Side-chain substitutions in a minibinder against YjaB

The binder covers a mostly helical surface on the putative N-acetyltransferase YjaB from Alphaproteobacteria. Methionines and other nonpolar side chains lie there among charged ones, many of them acidic, and the site extends onto neighbouring strands and loops. The binder has 65 residues in three helices. All structures and binding outcomes here are computed, not measured.

Target sequence: MIRPYSPDDKTIVLSIWRETSAFAHPFLTPEFTDQAEAMIRDVFLDMAEVWIAEQHKHSVGFIALIGNEIGGLFLRPEYHGLGIGRALMDHALRQKGTLELEVFTQNNAGRRFYRRCGFVEGAERLDEASGQKVMRMSFSNP

Starting binder: SKEEVKKRVKKKIEEVFELLGKKEEFERISPFIDALLNSHSESTLERISKRLDKLKERLKREARQ

Predicted complex (target, then binder):
């Protein structure tokens, strides 16, 4: 089930983000993760459009949007392979029609997921905040 | 310009942290914020700017209560 975020979800969303980021992004430093968390906690979640995925009354993932850009798509690892990430993506695509995102170039699993959703890989750049290469990906509704 | 919008957005983020009583945390992560804002288009930064205005307004109301 997909439902809108509320402020009561903040602790759960931060927990999902930390767990998933540690799993998917082992190349990031603890310092970067702490700095990112401060922005997510105090700014980003209060201004983004956020949708929560629930399974058996547990919040297991979320997608965060700023306009037509995905700011994040995170799903607890034990819930991977069940179509939940795709359901979050489909929900966003139905509402927006076009979406863009950046994914760490080293995150091969994330890149495969987005390609399966119909995103096309584009420009790569060095991300100043993380020191890592990121790849721009885009989807336009045919 | 994108540089002008970035400066405006960063100032609004600073104001949010100040309203939260976290000015020192803003100072600590300021270079990180610069790097984050570089990754967004001008149109996305304009949307963020408007959303930050709403957040600031809400925080000011909460502080008066």
């Amino acid at each position: 089930m997909i439902r809108p975020y509320s402020p009561d979800d903040k602790t759960i969303v931060l927990s999902i983000w930390r767990e998933t980021s540690a799993f998917a992004h082992p190349f990031l430093t603890p310092e970067f993760t702490d700095q990112a968390e401060a922005m997510i906690r105090d700014v980003f979640l209060d201004m983004a459009e956020v949708w929560i995925a629930e399974q058996h009354k547990h919040s297991v993932g979320f997608i965060a949007l700023i306009g037509n850009e995905i700011g994040g798509l995170f799903l607890r690892p034990e819930y991977h392979g069940l179509g939940i990430g795709r359901a979050l993506m489909d929900h966003a695509l139905r509402q927006k029609g076009t979406l863009e995102l950046e994914v760490f170039t080293q995150n091969n699993a994330g890149r495969r997921f987005y390609r399966r959703c119909g995103f096309v890989e584009g420009a790569e750049r060095l991300d100043e905040a993380s020191g890592q290469k990121v790849m721009r990906m885009s989807f336009s509704n045919p | 310009s994108k540089e002008e919008v970035k400066k405006r957005v960063k100032k609004k983020i600073e104001e949010v942290f100040e309203l939260l009583g976290k000015k020192e945390e803003f100072e600590r992560i300021s270079p990180f914020i610069d790097a984050l804002l570089n990754s967004h288009s001008e149109s996305t930064l304009e949307r963020i700017s408007k959303r930050l205005d709403k957040l600031k307004e809400r925080l000011k109301r909460e502080a008066r209560q």

Each design is made from, and compared with, the best so far, called the reference. Substitutions are always in the binder.

1. H40→Y changes a loop histidine that only grazes target E69. The predicted change in binding is essentially none, so the reference stays. Tyrosine does rest against E69, but that added contact apparently counts for little.

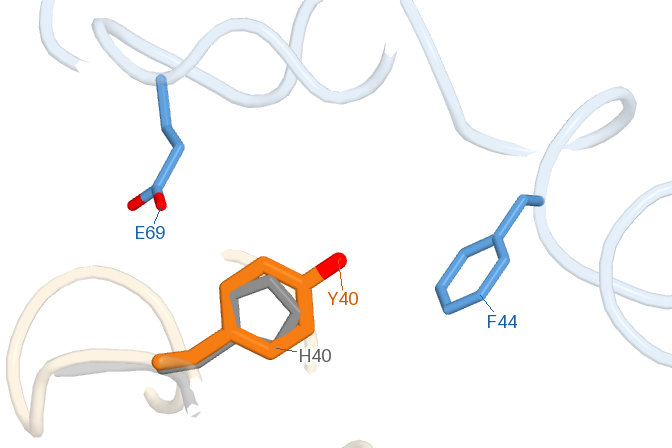
H40→Y near target F44 and E69, with the old side chain in gray, the new one in orange and target residues in blue. Throughout, dashed lines are the polar contacts of just the one model drawn; a bond that most other predictions lack is treated as absent in the text.

2. E25→H replaces a helix 2 glutamate that forms a salt bridge with target R41 and sits near the like charge of target D42. Introduced into the reference, it produces a predicted loss in binding and is dropped. Histidine lies against target A38 instead, and binder K22 stops packing against D42. Losing the salt bridge probably costs more than relieving the repulsion returns.

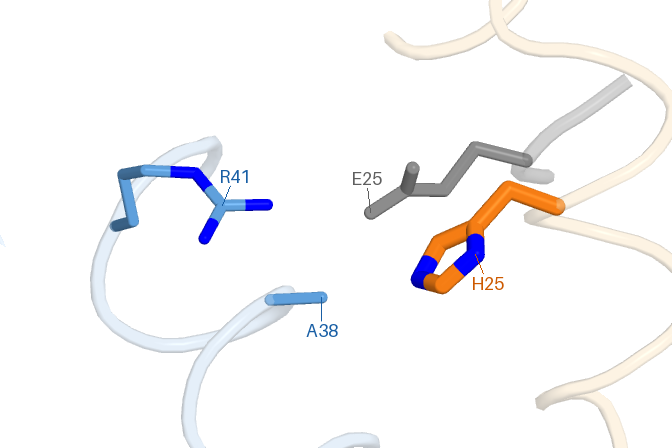
E25→H with target A38 and R41.

3. L36→T/L52→I alters leucines in helices 2 and 3, which touch target M39 and M47 respectively. Against the reference, this variant's modelled binding is judged worse, and it is set aside. I52 still meets M47, but T36 has no stable partner. Binder F32, I33 and A35 also lose packing, although backbone hydrogen bonds appear elsewhere. A short polar residue beside M39 is the likelier culprit, but the substitutions are not separated.

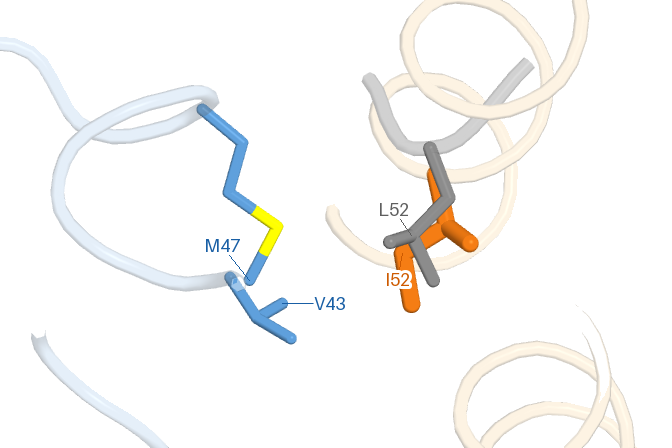
L52→I with target V43 and M47.

4. I13→K/R51→K replaces a helix 1 isoleucine on target M39 and a helix 3 arginine that lies against target M47 and hydrogen-bonds to its backbone. Once both are made, the binder is expected to grip far more loosely than the reference, so neither is kept. The variant cannot be placed reliably on the target, leaving its contacts unknown. Burying a charge beside methionine could be responsible, as could losing arginine's hydrogen bond.

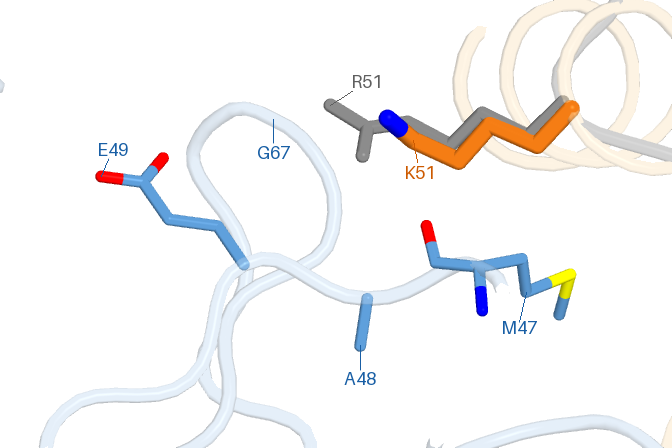
R51→K, overlaid on the reference pose, with target M47, A48, E49 and G67.

5. R47→E reverses the charge of a helix 3 residue that touches target G67. The variant behaves as an improved binder in the prediction and becomes the reference. Glutamate keeps G67 and also contacts target I66. The closer fit may help, as may removing a positive charge near binder R51; no new salt bridge accounts for the gain.

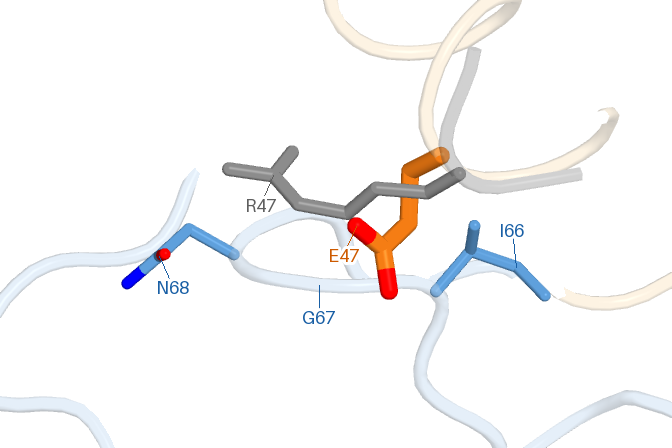
R47→E with target I66, G67 and N68.

6. I33→D/E47→S changes a helix 2 isoleucine on target M39 and the new glutamate on target I66 and G67. The change hurts predicted binding badly and is discarded. D33 makes no lasting contact, S47 only brushes I66, and binder A35 and N38 let go of target E128. Contacts gained elsewhere do not compensate. Aspartate plausibly disrupts the nonpolar cluster around M39, though serine may share the blame.

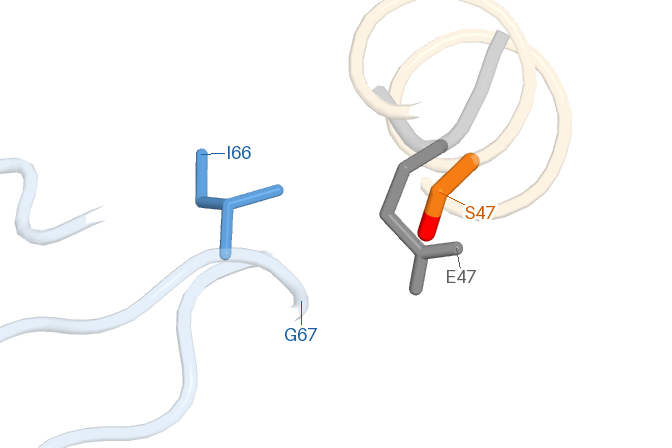
E47→S with target I66 and G67.

7. F32→N/L52→I replaces the binder's helix 2 phenylalanine, which nestles among target F32, Q35, A36, M39 and A129, and the leucine on target M47. The computed effect on binding is a decrease, and the reference stands. Asparagine hydrogen-bonds to the backbone of target F32 but reaches neither M39 nor A129, and binder I13 and F17 lose M39 too. Since I52 retains M47, the missing ring is the more likely cause.

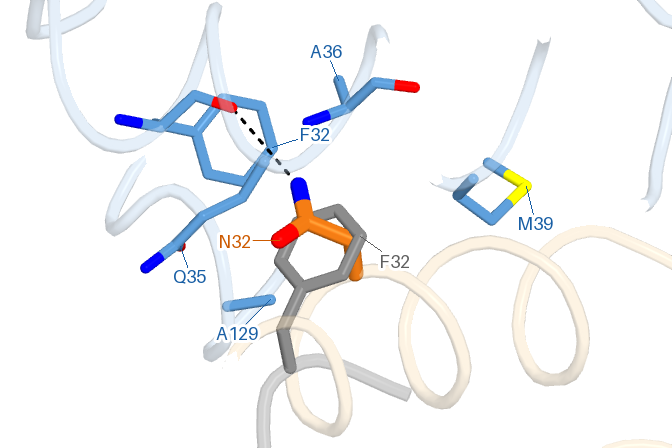
Binder F32→N with target F32, Q35, A36, M39 and A129.

8. F32→L/E47→H changes the same phenylalanine along with the glutamate on target I66 and G67. Put into the reference, the pair produces a large loss in predicted binding and is rejected. Leucine keeps the ring's partners except target A129, and histidine keeps I66 and G67. Elsewhere, binder F17 leaves target M39, and binder A35 and N38 leave target E128, while other contacts form. The binder may have shifted, but the local contacts do not explain so large a loss.

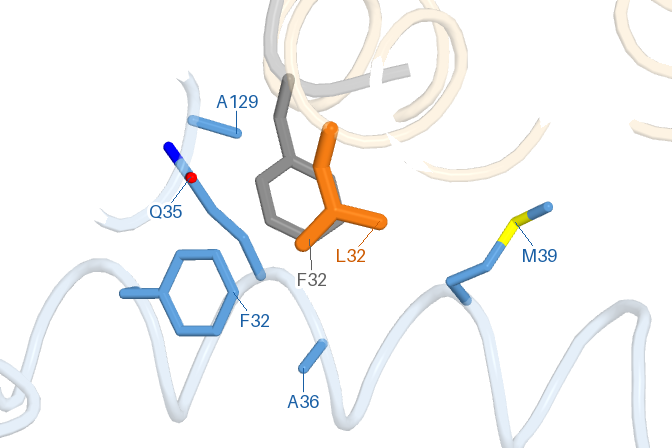
Binder F32→L with target F32, Q35, A36, M39 and A129.

9. N38→S shortens a helix 2 residue that hydrogen-bonds to target E128. Compared with the reference, its modelled binding is judged equivalent, and N38 stays. Serine has no consistent target contact, which suggests the bond is dispensable. Exposed hydrogen bonds often add little because water can satisfy both partners.

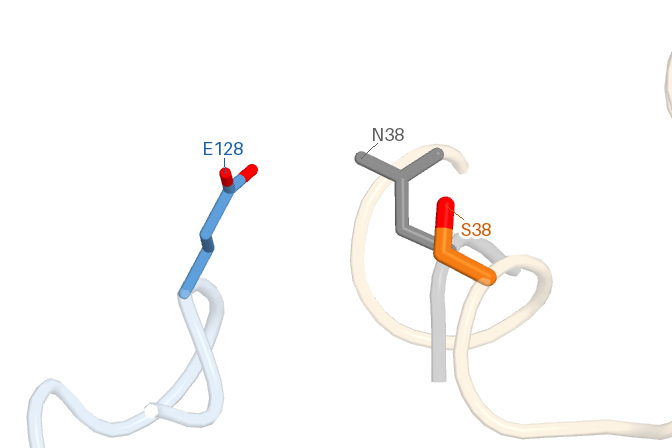
N38→S with target E128.

10. T44→S removes a methyl group from a helix 3 threonine that hydrogen-bonds to target E69 in the reference. With this substitution, the binder is predicted to hold the target more loosely, so it is not carried forward. Serine keeps a hydroxyl yet scarcely reaches E69. The methyl may fill space or help orient the side chain.

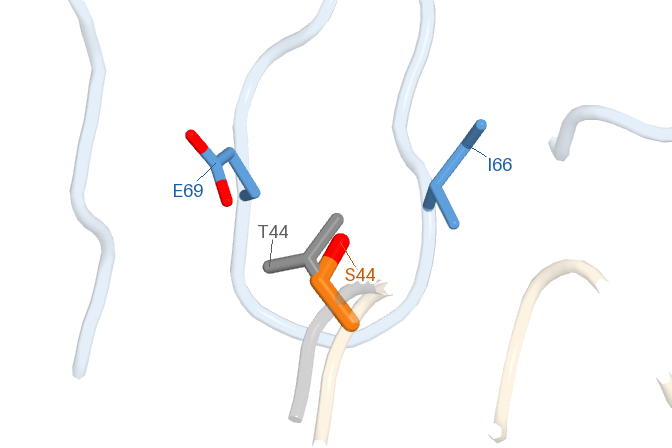
T44→S with target I66 and E69.

11. V16→I/I29→Y enlarges a helix 1 valine that skims target D42 and V43, and a helix 2 isoleucine on target Q35 and M39. The variant is modelled as a compromised binder and is dropped. I16 only grazes V43, while Y29 keeps Q35 and trades M39 for target A38. Tyrosine may be too bulky here, although its effect is not isolated.

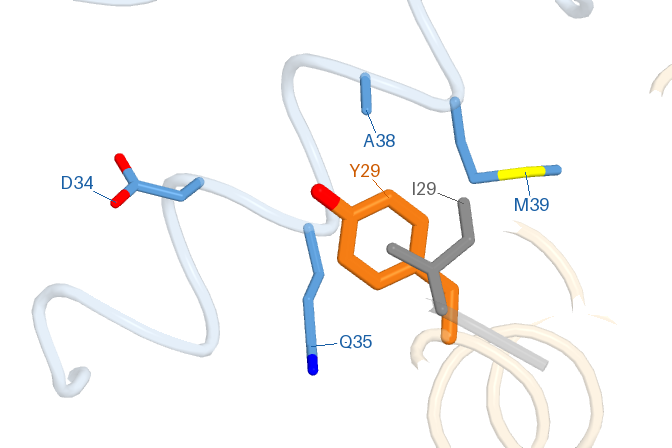
I29→Y with target D34, Q35, A38 and M39.

12. L20→K/P31→D replaces a helix 1 leucine lying against target D42 and a helix 2 proline with no regular target contact. The change helps predicted binding, and both substitutions enter the reference. Lysine keeps the packing, hydrogen-bonds to the backbone of D42 and forms salt bridges with target D42 and D46, despite the positive target K10 nearby. Binder E25 also gains packing against target A38. Charge pairing is an attractive explanation, but D31, though it has no stable target partner, could help by removing proline from a helix.

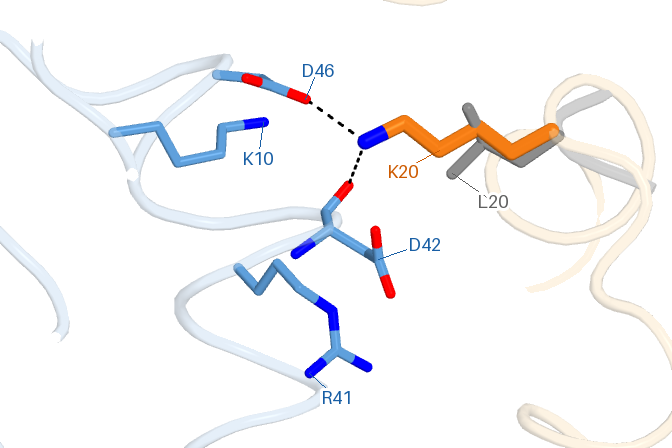
L20→K with target K10, R41, D42 and D46.

13. E42→L changes a helix 3 glutamate that has no persistent contact with the target. The predicted binding shows no real change, and the reference is retained. Leucine finds no partner either, so the added hydrophobic surface presumably has nothing to cover.

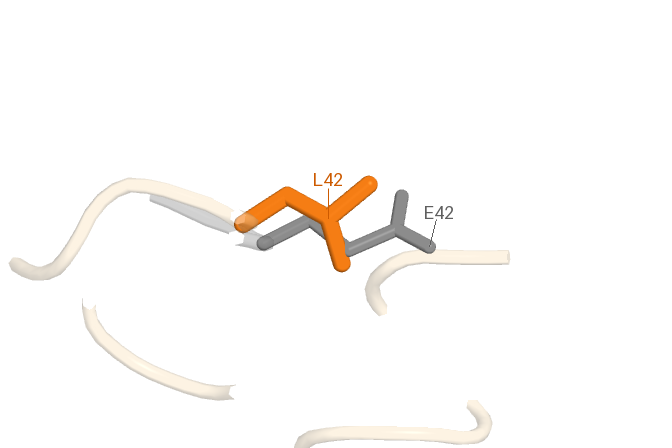
E42→L, with no target residue close enough to draw.

14. T44→L exchanges the threonine that hydrogen-bonds to target E69 for a larger, nonpolar residue. Introduced into the reference, it produces a gain in computed binding and is carried forward. Leucine packs against target I66 and E69, and binder S39 gains hydrogen bonds to target R125 and D127. Taken with the serine result, this suggests that nonpolar bulk matters more here than a hydroxyl.

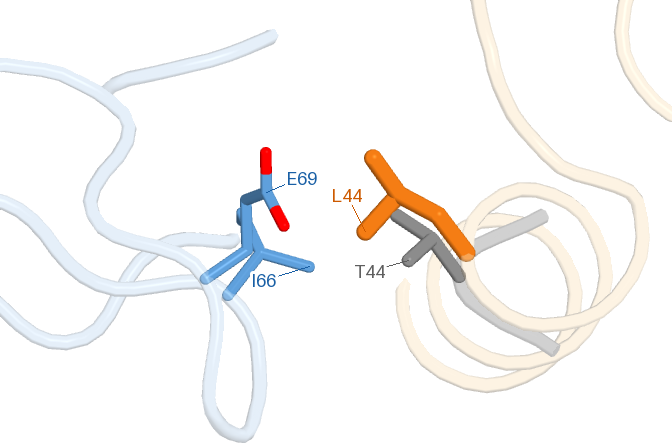
T44→L with target I66 and E69.

15. F32→D puts a carboxylate in place of the binder ring that sits among target F32, Q35, A36, M39 and A129. Set against the reference, its predicted binding is judged worse, so phenylalanine stays. Aspartate retains only Q35, and a new contact between binder I48 and target I66 does not make up for it. A small charged group probably cannot fill this largely nonpolar patch and is costly to strip of water.

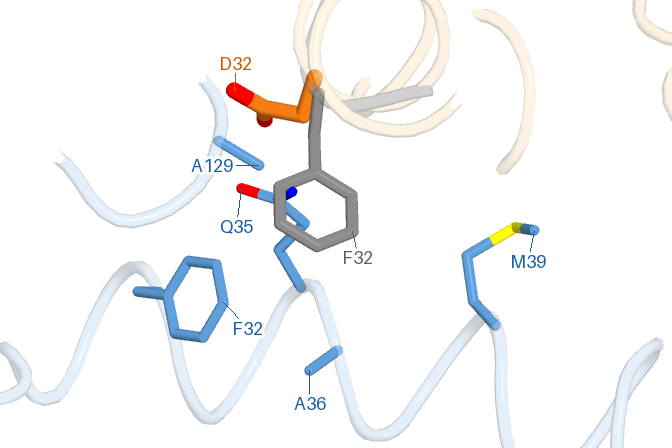
Binder F32→D with target F32, Q35, A36, M39 and A129.

16. I29→V trims the isoleucine that touches target Q35 and M39. Once it is made, the binder is expected to grip about as tightly as the reference, which is unchanged. Valine keeps Q35 and loses M39, while binder I13 picks up target V43. Contact with M39 from this position therefore seems optional, so its loss alone is unlikely to explain the tyrosine design.

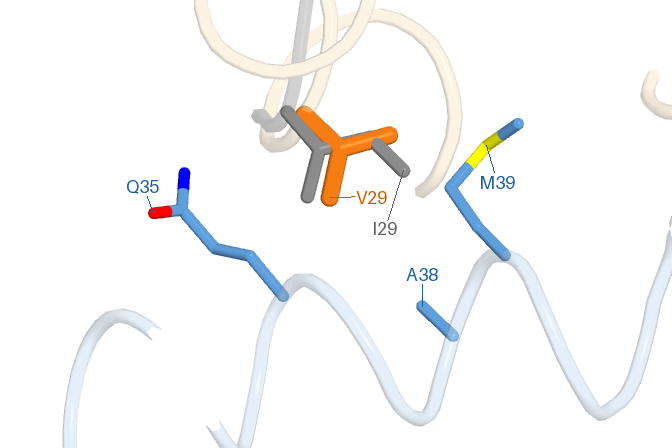
I29→V with target Q35, A38 and M39.

The best overall is design 14, which carries L20→K/P31→D/T44→L/R47→E. Its predicted binding is far better than that of the start, and its interface is modelled with confidence.

Final binder: SKEEVKKRVKKKIEEVFELKGKKEEFERISDFIDALLNSHSESLLEEISKRLDKLKERLKREARQ

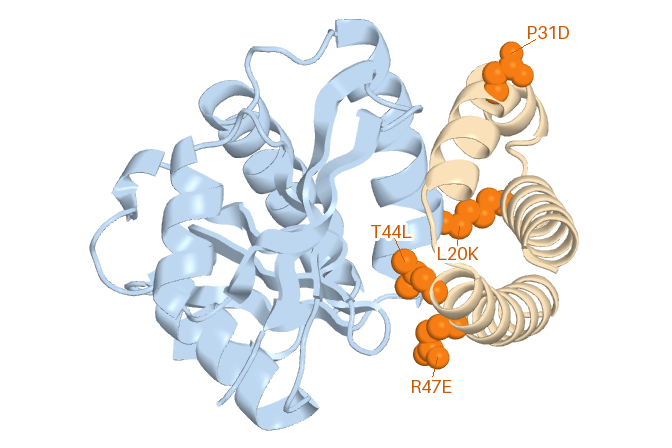
The final complex, with the target in pale blue, the binder in pale orange and side chains that differ from the start as orange spheres.

The predictions favor nonpolar cover for the target's methionines: binder I13, F17, F32, I33 and L36 around target M39, and binder I48 and L52 on target M47, whose backbone also takes a hydrogen bond from binder R51. Every design replacing binder F32 fares worse, though only aspartate is tested alone. Near target I66, they favor leucine at binder position 44 and glutamate at 47. Lysine at 20, facing target D42 and D46, is favored together with aspartate at 31, and glutamate is preferred to histidine at 25.

The substitutions tried at binder positions 38, 40 and 42 make little predicted difference, as does valine at 29. The predictions argue against shrinking position 44 and, with the caution that paired substitutions require, against a bulky ring at 29 or polar and charged side chains in the cluster around target M39.